Q: Which surface of the target does the binder cover?

A: The target is a bacterial winged helix-turn-helix transcriptional regulator. The binder, a nanobody, covers parts of two helices and the neighboring strand and loops, where leucines and a proline lie among acidic residues.

Q: Here are the sequences, numbered sequentially rather than by an antibody scheme.

Target: MEDVRRLKAGIFQALAHPTRLAILELLGEGELPVGAILERLGIEQANASQHLSTLRARRVVSNRKEANQVFYSVRDPLLLEVLDIMRRYAKAHLEEDVALLQELKAEVGSRSSARRRALGGRRRRVIRTPARRAPAARGKT

Starting binder: QLQLVESGGGLVQAGGSMRLSCAASKNIYNLEVGWHRQAPGKQRELVAKIISDLANYADSVKGRFTISRDNTKNTVYLQMNSLKVEDTAVYYCAAELLLKGKYYWGQGTQVTVSS

In silico complex, binder last:
Amino acid sequence: MEDVRRLKAGIFQALAHPTRLAILELLGEGELPVGAILERLGIEQANASQHLSTLRARRVVSNRKEANQVFYSVRDPLLLEVLDIMRRYAKAHLEEDVALLQELKAEVGSRSSARRRALGGRRRRVIRTPARRAPAARGKT
Amino acid sequence: QLQLVESGGGLVQAGGSMRLSCAASKNIYNLEVGWHRQAPGKQRELVAKIISDLANYADSVKGRFTISRDNTKNTVYLQMNSLKVEDTAVYYCAAELLLKGKYYWGQGTQVTVSS
């Protein structure tokens, strides 16, 4: 139980970098030589080597040598399913966050208009979405 | 471009067995590969899928069908046992390139189960 938690934590630590996730996304299409990874991501060799070494140390990727090239691949494609689930999770929550932000902007705008109208003697009730707004949205300046 | 070619379909008596094969034109190691079927007038439905060594099955086929893969031959198999008339359909091989959401489909093979 404890050993499995440590193992899983180590794998997640290897995944916890945008460049390493980008490398894995490329390798999801199949094996690639290091040169192709560098070119497609637009990263320097030392940077890629460091990230590939991190992924390999946790057995997330495997490599093999053929002639003068080193090829990398995802060791177990079950990891690709994990990453795909994470992508769907992140997308769903991003969409919720965007919707929430748009609602908060509308409440702040309406509250600001109601405040200005109250000072000017005009008043219109904003739809019943008073704020669960962030207080900072009141700081228009 | 990945091509998938199904084979092994045909006519079989109820209670019989049949094995479908899906040969891929490229390495399928990183792909989630599965079998779908479409009976006349019905929507296409997932039958079984496999990624790595993990297989999943529709409830209607559990215990009767087995999906397997041979990565050295780039081939996925569907072993169908205890066949029922309700299993009559066109069976399609499908492969998904995860993270991109891209699907590749075979042209299908007819399976007809006669009573």
């Amino acid at each position: 139980m404890e050993d499995v938690r440590r193992l899983k934590a180590g794998i997640f630590q290897a995944l916890a970098h945008p460049t390493r996730l980008a490398i894995l996304e490329l390798l999801g299409e199949g094996e690639l030589p290091v040169g192709a990874i560098l070119e497609r991501l637009g990263i320097e060799q030392a940077n890629a080597s460091q990230h590939l070494s991190t992924l390999r140390a946790r057995r997330v990727v495997s490599n093999r040598k053929e002639a003068n090239q080193v090829f990398y691949s995802v060791r177990d494609p079950l990891l690709l399913e994990v990453l795909d689930i994470m992508r769907r999770y992140a997308k769903a929550h991003l969409e919720e966050d965007v919707a929430l932000l748009q609602e908060l902007k509308a409440e702040v705008g309406s509250r600001s208009s109601a405040r200005r109208r109250a000072l000017g003697g005009r008043r219109r009730r904003v739809i019943r979405t008073p704020a669960r707004r962030a207080p900072a949205a009141r700081g228009k300046t | 471009q990945l091509q998938l070619v199904e084979s092994g379909g045909g006519l079989v008596q109820a209670g019989g067995s049949m094995r479908l094969s899906c040969a891929a034109s490229k390495n399928i190691y990183n792909l989630e590969v599965g079998w779908h079927r479409q009976a006349p007038g019905k929507q296409r439905e997932l039958v079984a899928k496999i990624i790595s060594d993990l297989a999943n099955y529709a409830d209607s086929v559990k215990g009767r069908f087995t999906i397997s893969r041979d990565n050295t031959k780039n081939t996925v198999y569907l072993q169908m046992n205890s066949l029922k008339v309700e299993d009559t359909a066109v069976y399609y091989c499908a492969a998904e390139l995860l993270l991109k959401g891209k699907y590749y489909w075979g042209q299908g093979t007819q399976v007809t189960v006669s009573s």

How are variants compared?

A: Each is set against its parent, the best design so far. All structures, and all gains or losses in binding, are computed rather than measured.

Q: What happens with L97E, L99K and Y103L in CDR3?

A: Binder Leu97 rests against target Glu29, and Leu99 against target Glu25, Leu83 and Asp84, while Tyr103 has no steady contact. The variant is predicted to bind far worse, with no reliable pose. Charge probably suits the leucine sites poorly, but the effects cannot be separated.

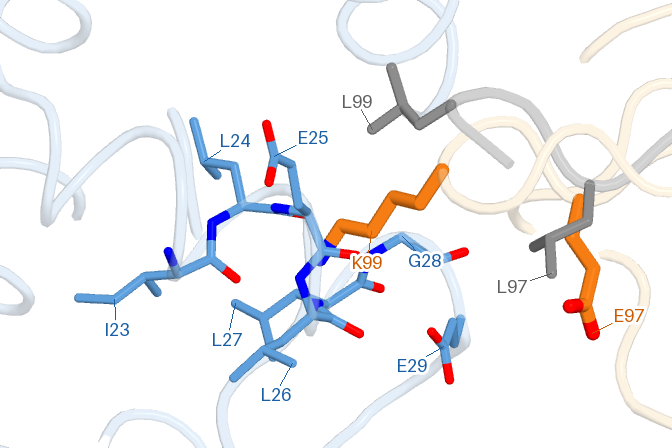
L99K and L97E near target Ile23 through Glu29, with old side chains gray, new ones orange and target residues blue. Throughout, dashed lines are the polar contacts of just the one model drawn; the text goes by what most predictions agree on, which may be fewer bonds.

Q: What about Y29F, L97E and K100R?

A: Binder Tyr29 hydrogen-bonds to the backbone of target Arg75 and touches Pro77. Leu97 and Lys100 meet target Glu29, the lysine through a salt bridge. Predicted binding is greatly reduced, and the binder's placement is uncertain. Repulsion between the new glutamate and target Glu29 is one possible cause.

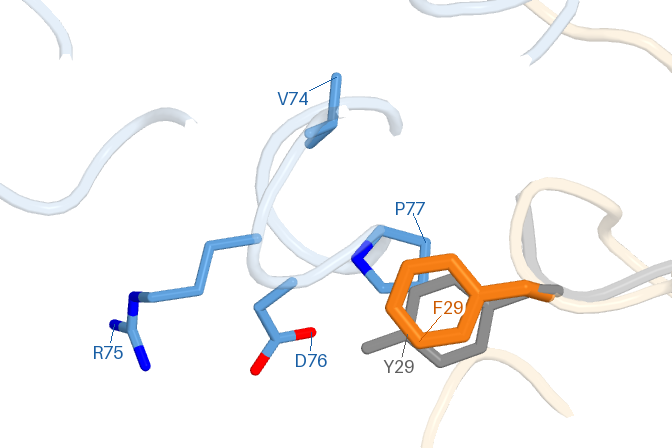
Y29F beside target Val74, Arg75, Asp76 and Pro77.

Q: And L99N alone?

A: Binder Leu99 lies against target Glu25, Leu83 and Asp84, and its backbone hydrogen-bonds to Asp84. The substitution is computed to be highly unfavorable. No dependable pose emerges. Asparagine is similar in size but polar, which suggests that this site needs nonpolar packing.

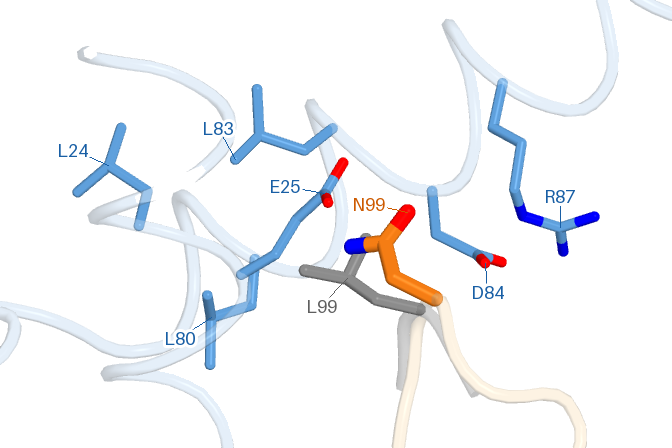
L99N among target Glu25, Leu83 and Asp84.

Q: How does I51E in CDR2 fare?

A: Binder Ile51 contacts target Pro77 and Glu81. Glutamate is predicted to destabilize the complex severely. Its contacts are unresolved, but it would replace a hydrophobic group with a negative charge near Glu81, a likely penalty.

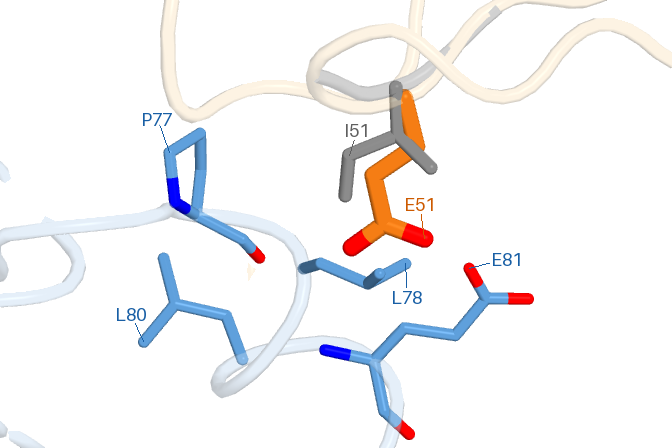
I51E near target Pro77, Leu78 and Glu81.

Q: What do L97F, L98H and L99I do together?

A: Binder Leu97 touches target Glu29, Leu98 covers target Leu80, Glu81 and Asp84, and Leu99 meets target Glu25, Leu83 and Asp84. The combination is predicted to be strongly deleterious, leaving no clear pose. The leucines' shapes may matter, though no single substitution can be blamed.

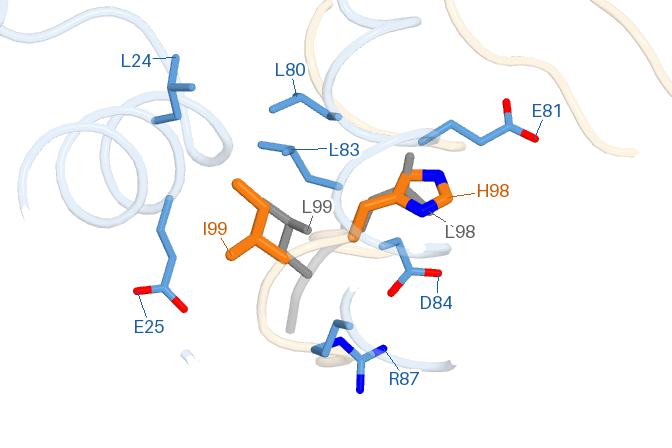
L99I and L98H with target Glu25, Leu80, Leu83 and Asp84.

Q: And L98H by itself?

A: This alters only the binder leucine over target Leu80, Glu81 and Asp84. Predicted binding is reduced, and the pose is again uncertain. A flat, polar histidine probably fits against Leu80 less well than leucine does.

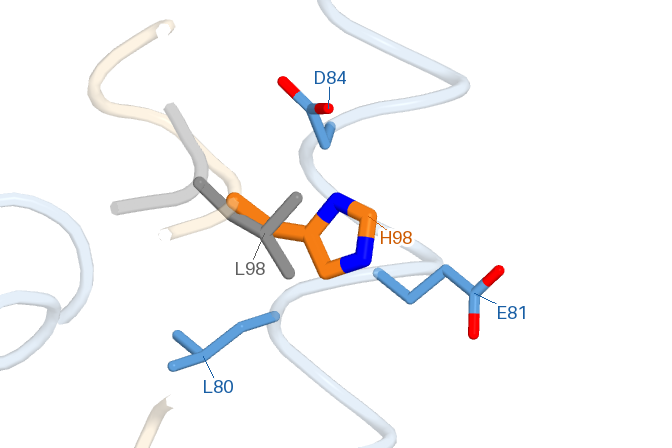
L98H beside target Leu80, Glu81 and Asp84.

Q: What does Y29R do in CDR1?

A: Binder Tyr29 bonds to the backbone of target Arg75 and leans on Pro77. Arginine is computed to be favorable, so this variant becomes the parent. Arg29 keeps both contacts and adds a hydrogen bond to the backbone of target Val74, while binder Asn30 gains one to that of target Gly28. Arginine's reach and multiple donors probably suit exposed backbone carbonyls.

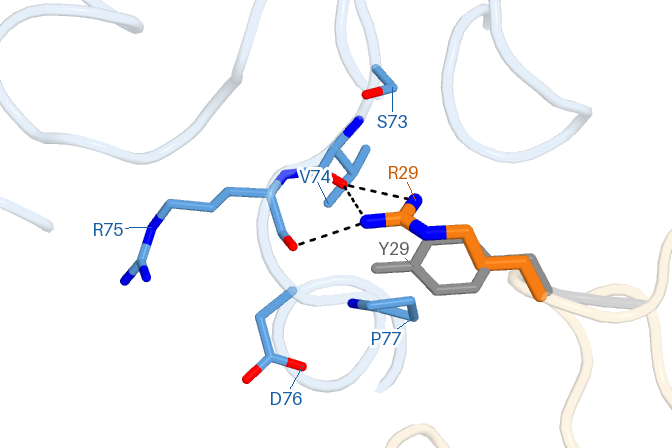
Y29R alongside target Val74, Arg75 and Pro77.

Q: How about L99Y?

A: Binder Leu99 sits among target Glu25, Leu83 and Asp84. With tyrosine, the design is predicted to bind worse. The pose shifts: Tyr99 touches target Glu25 and Gly28 and bonds to the Glu25 backbone, but leaves Leu83, and binder Asn30 loses its bond to Gly28. The ring seems too bulky for leucine's place.

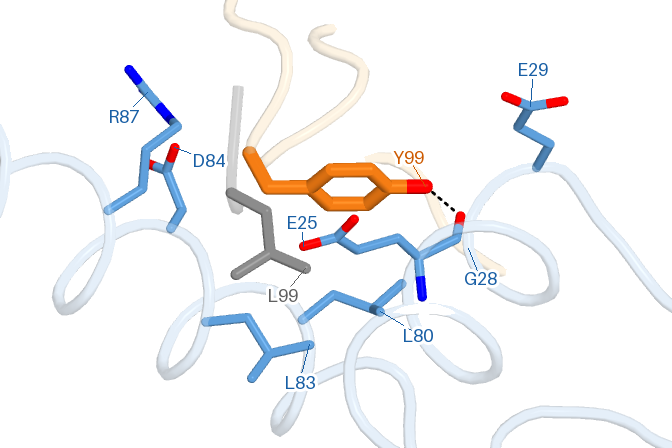
L99Y with target Glu25, Gly28, Leu83 and Asp84.

Q: What is the effect of S52Y in CDR2?

A: Binder Ser52 hydrogen-bonds to target Asp76 and nestles against Pro77 and Leu78. The substitution is predicted to be very deleterious. No trustworthy pose results, perhaps because tyrosine cannot place its hydroxyl where the much shorter serine does.

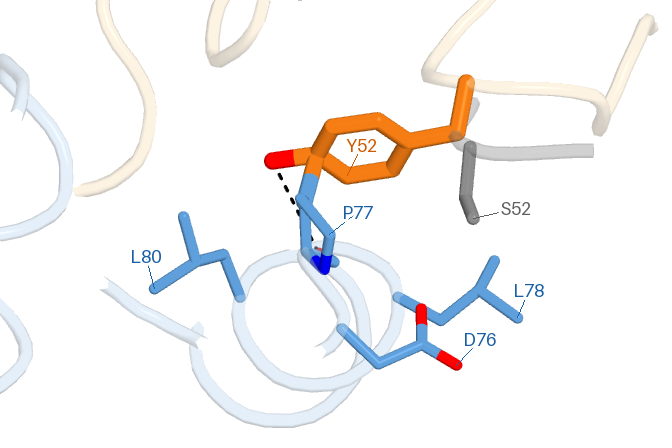
S52Y near target Asp76, Pro77 and Leu78.

Q: And N30Y, I51L and K102E?

A: Binder Asn30 bonds to the backbone of target Leu27 and Gly28 and touches Leu80. Ile51 contacts target Pro77 and Leu78, and Lys102 has no steady partner. Predicted binding is sharply reduced. In a shifted pose, Tyr30 lies on target Glu29 and Gly30 without those bonds, while Leu51 keeps its packing and adds target Glu81. Binder Arg29 loses its bond to target Val74, and Ser52 its contact with target Pro77. Losing asparagine's bonds is a plausible cause, but no variant isolates it.

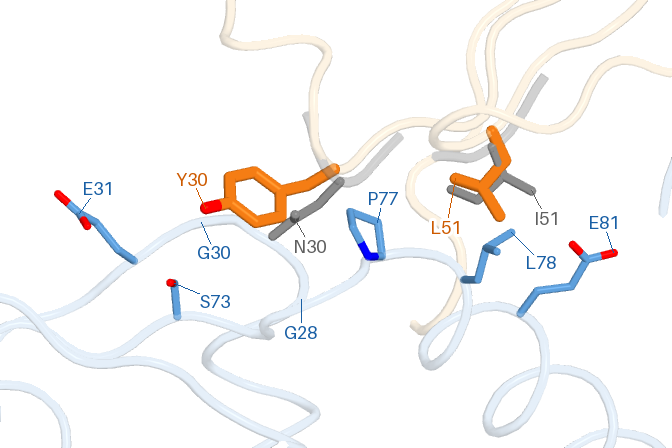
N30Y and I51L with target Gly28, Gly30, Pro77, Leu78 and Glu81.

Q: What about S52I?

A: Binder Ser52 offers its hydroxyl to target Asp76, next to Pro77 and Leu78. Isoleucine is computed to be very unfavorable, with no convincing placement. It cannot form that bond and, like tyrosine, is larger, so the site appears to favor a small polar residue.

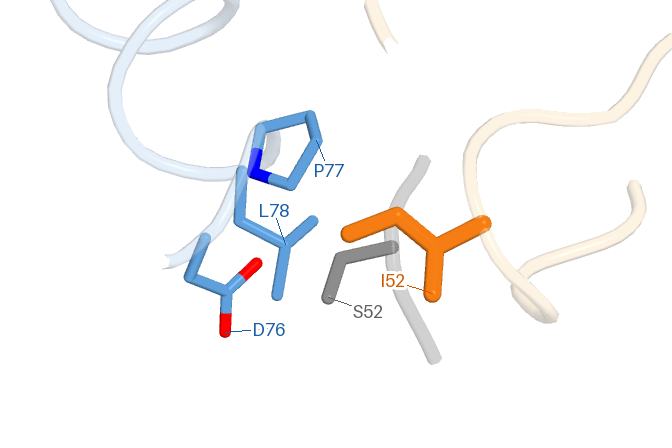
S52I beside target Asp76, Pro77 and Leu78.

Q: How do R29V, S52V and L98R fare?

A: Binder Arg29 bonds to the backbone of target Val74 and Arg75, Ser52 bonds to target Asp76, and Leu98 covers target Leu80 and Asp84. The variant is predicted to bind much worse, and its contacts cannot be assigned. Valine side chains cannot make those bonds, and arginine puts charge at a packing site. Any of these could contribute.

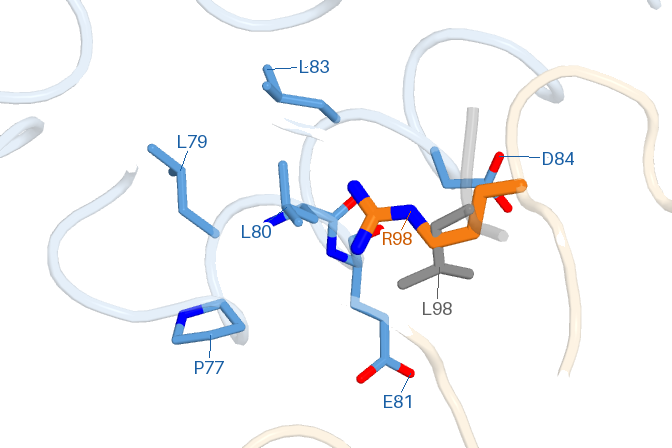
L98R near target Leu80, Glu81 and Asp84.

Q: What happens with K102Y in CDR3?

A: Binder Lys102 makes no consistent contact with the target. The substitution is predicted to be deleterious. Tyr102 makes none either, although binder Tyr103 now touches Gly139 near the target's C-terminus. These contacts do not explain the result.

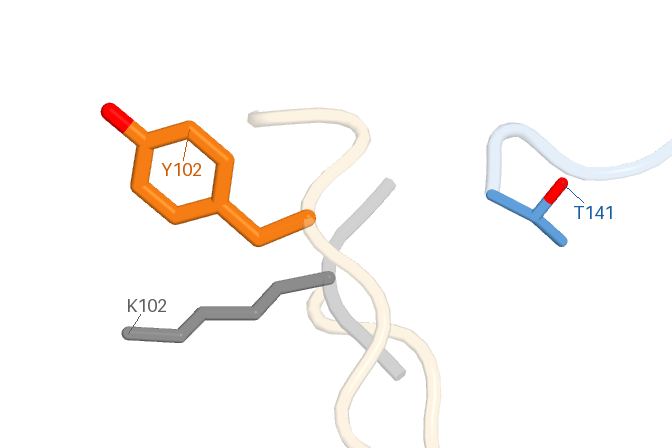
K102Y with target Thr141.

Q: And E32L in CDR1?

A: Binder Glu32 sits close to target Glu81, another negative charge. Leucine is predicted to stabilize the complex, and it joins Arg29 in the parent. Leu32 only grazes Glu81, so the gain probably comes from relieving repulsion.

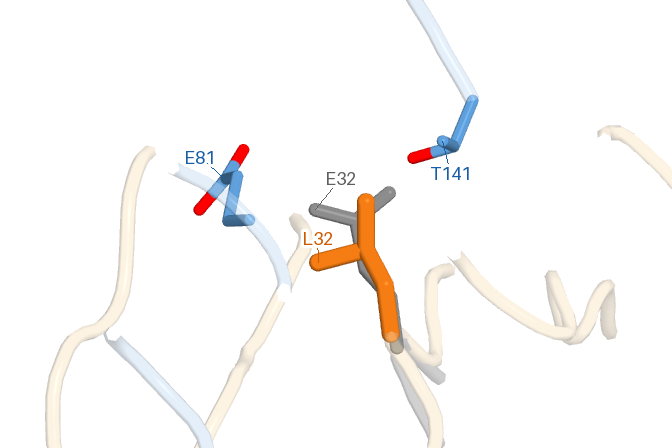
E32L with target Glu81 and Thr141.

Q: What does R29Y do in this parent?

A: Binder Arg29 bonds to the backbone of target Val74 and Arg75 and rests on Pro77. Restoring tyrosine is computed to be strongly unfavorable. Tyr29 retains the Pro77 contact but makes neither bond, though binder Ile51 gains contact with target Glu81. This supports the inference that arginine's bonds to the backbone matter.

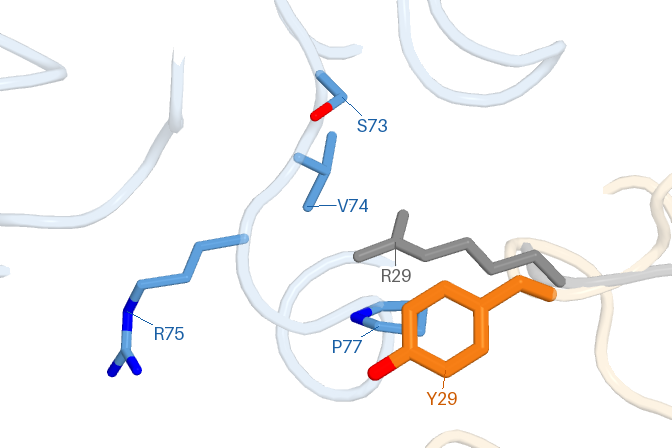
R29Y beside target Val74, Arg75 and Pro77.

Q: How about L31Y, L32K and L54Y?

A: Binder Leu31 has no steady contact, Leu32 brushes target Glu81, and Leu54 in CDR2 lies against target Leu78. Predicted binding is improved, and all three are kept. Lys32 forms a salt bridge with Glu81, Tyr54 retains the Leu78 contact while hydrogen-bonding to target Asp76, and Tyr31 finds no steady partner. Both new interactions plausibly help, but their shares are unknown.

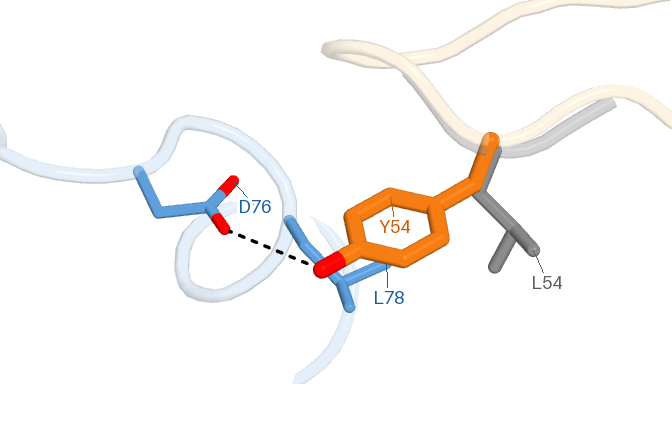
L54Y with target Asp76 and Leu78.

Q: Which design ranks highest overall?

A: The one carrying Y29R, L31Y, E32K and L54Y relative to the start. It is predicted to bind far better than the starting binder, with a confidently modelled interface.

Its sequence: QLQLVESGGGLVQAGGSMRLSCAASKNIRNYKVGWHRQAPGKQRELVAKIISDYANYADSVKGRFTISRDNTKNTVYLQMNSLKVEDTAVYYCAAELLLKGKYYWGQGTQVTVSS

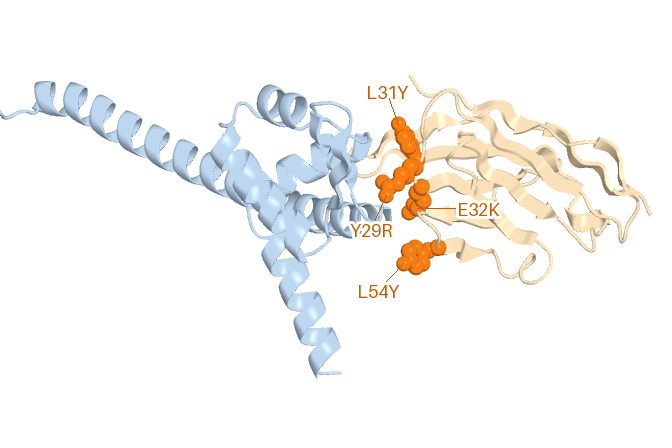
The whole final complex, with the target pale blue, the binder pale orange and side chains that differ from the start as orange spheres.

Q: What does this target want from a binder?

A: The predictions favor nonpolar packing bordered by hydrogen-bond donors and positive charges. In CDR1, that means arginine at 29 and asparagine at 30 to engage the target's backbone, with lysine at 32 facing target Glu81. In CDR2, they favor a hydrophobic residue at 51 over target Pro77 and Leu78, with a small serine at 52 and probably tyrosine at 54 bonding to target Asp76. In CDR3, leucines at 97 to 99 cover the helices, and Lys100 pairs with target Glu29. Support for positions 30, 54, 97 and 100, and for lysine at 32, rests on contacts and combined substitutions.

The predictions argue against acidic residues near target Glu81, bulk at binder position 52, and polar or aromatic replacements for binder Leu98 and Leu99. Although this surface is acidic, variants that trade either leucine for a positive charge, alongside other substitutions, are also predicted to bind far worse.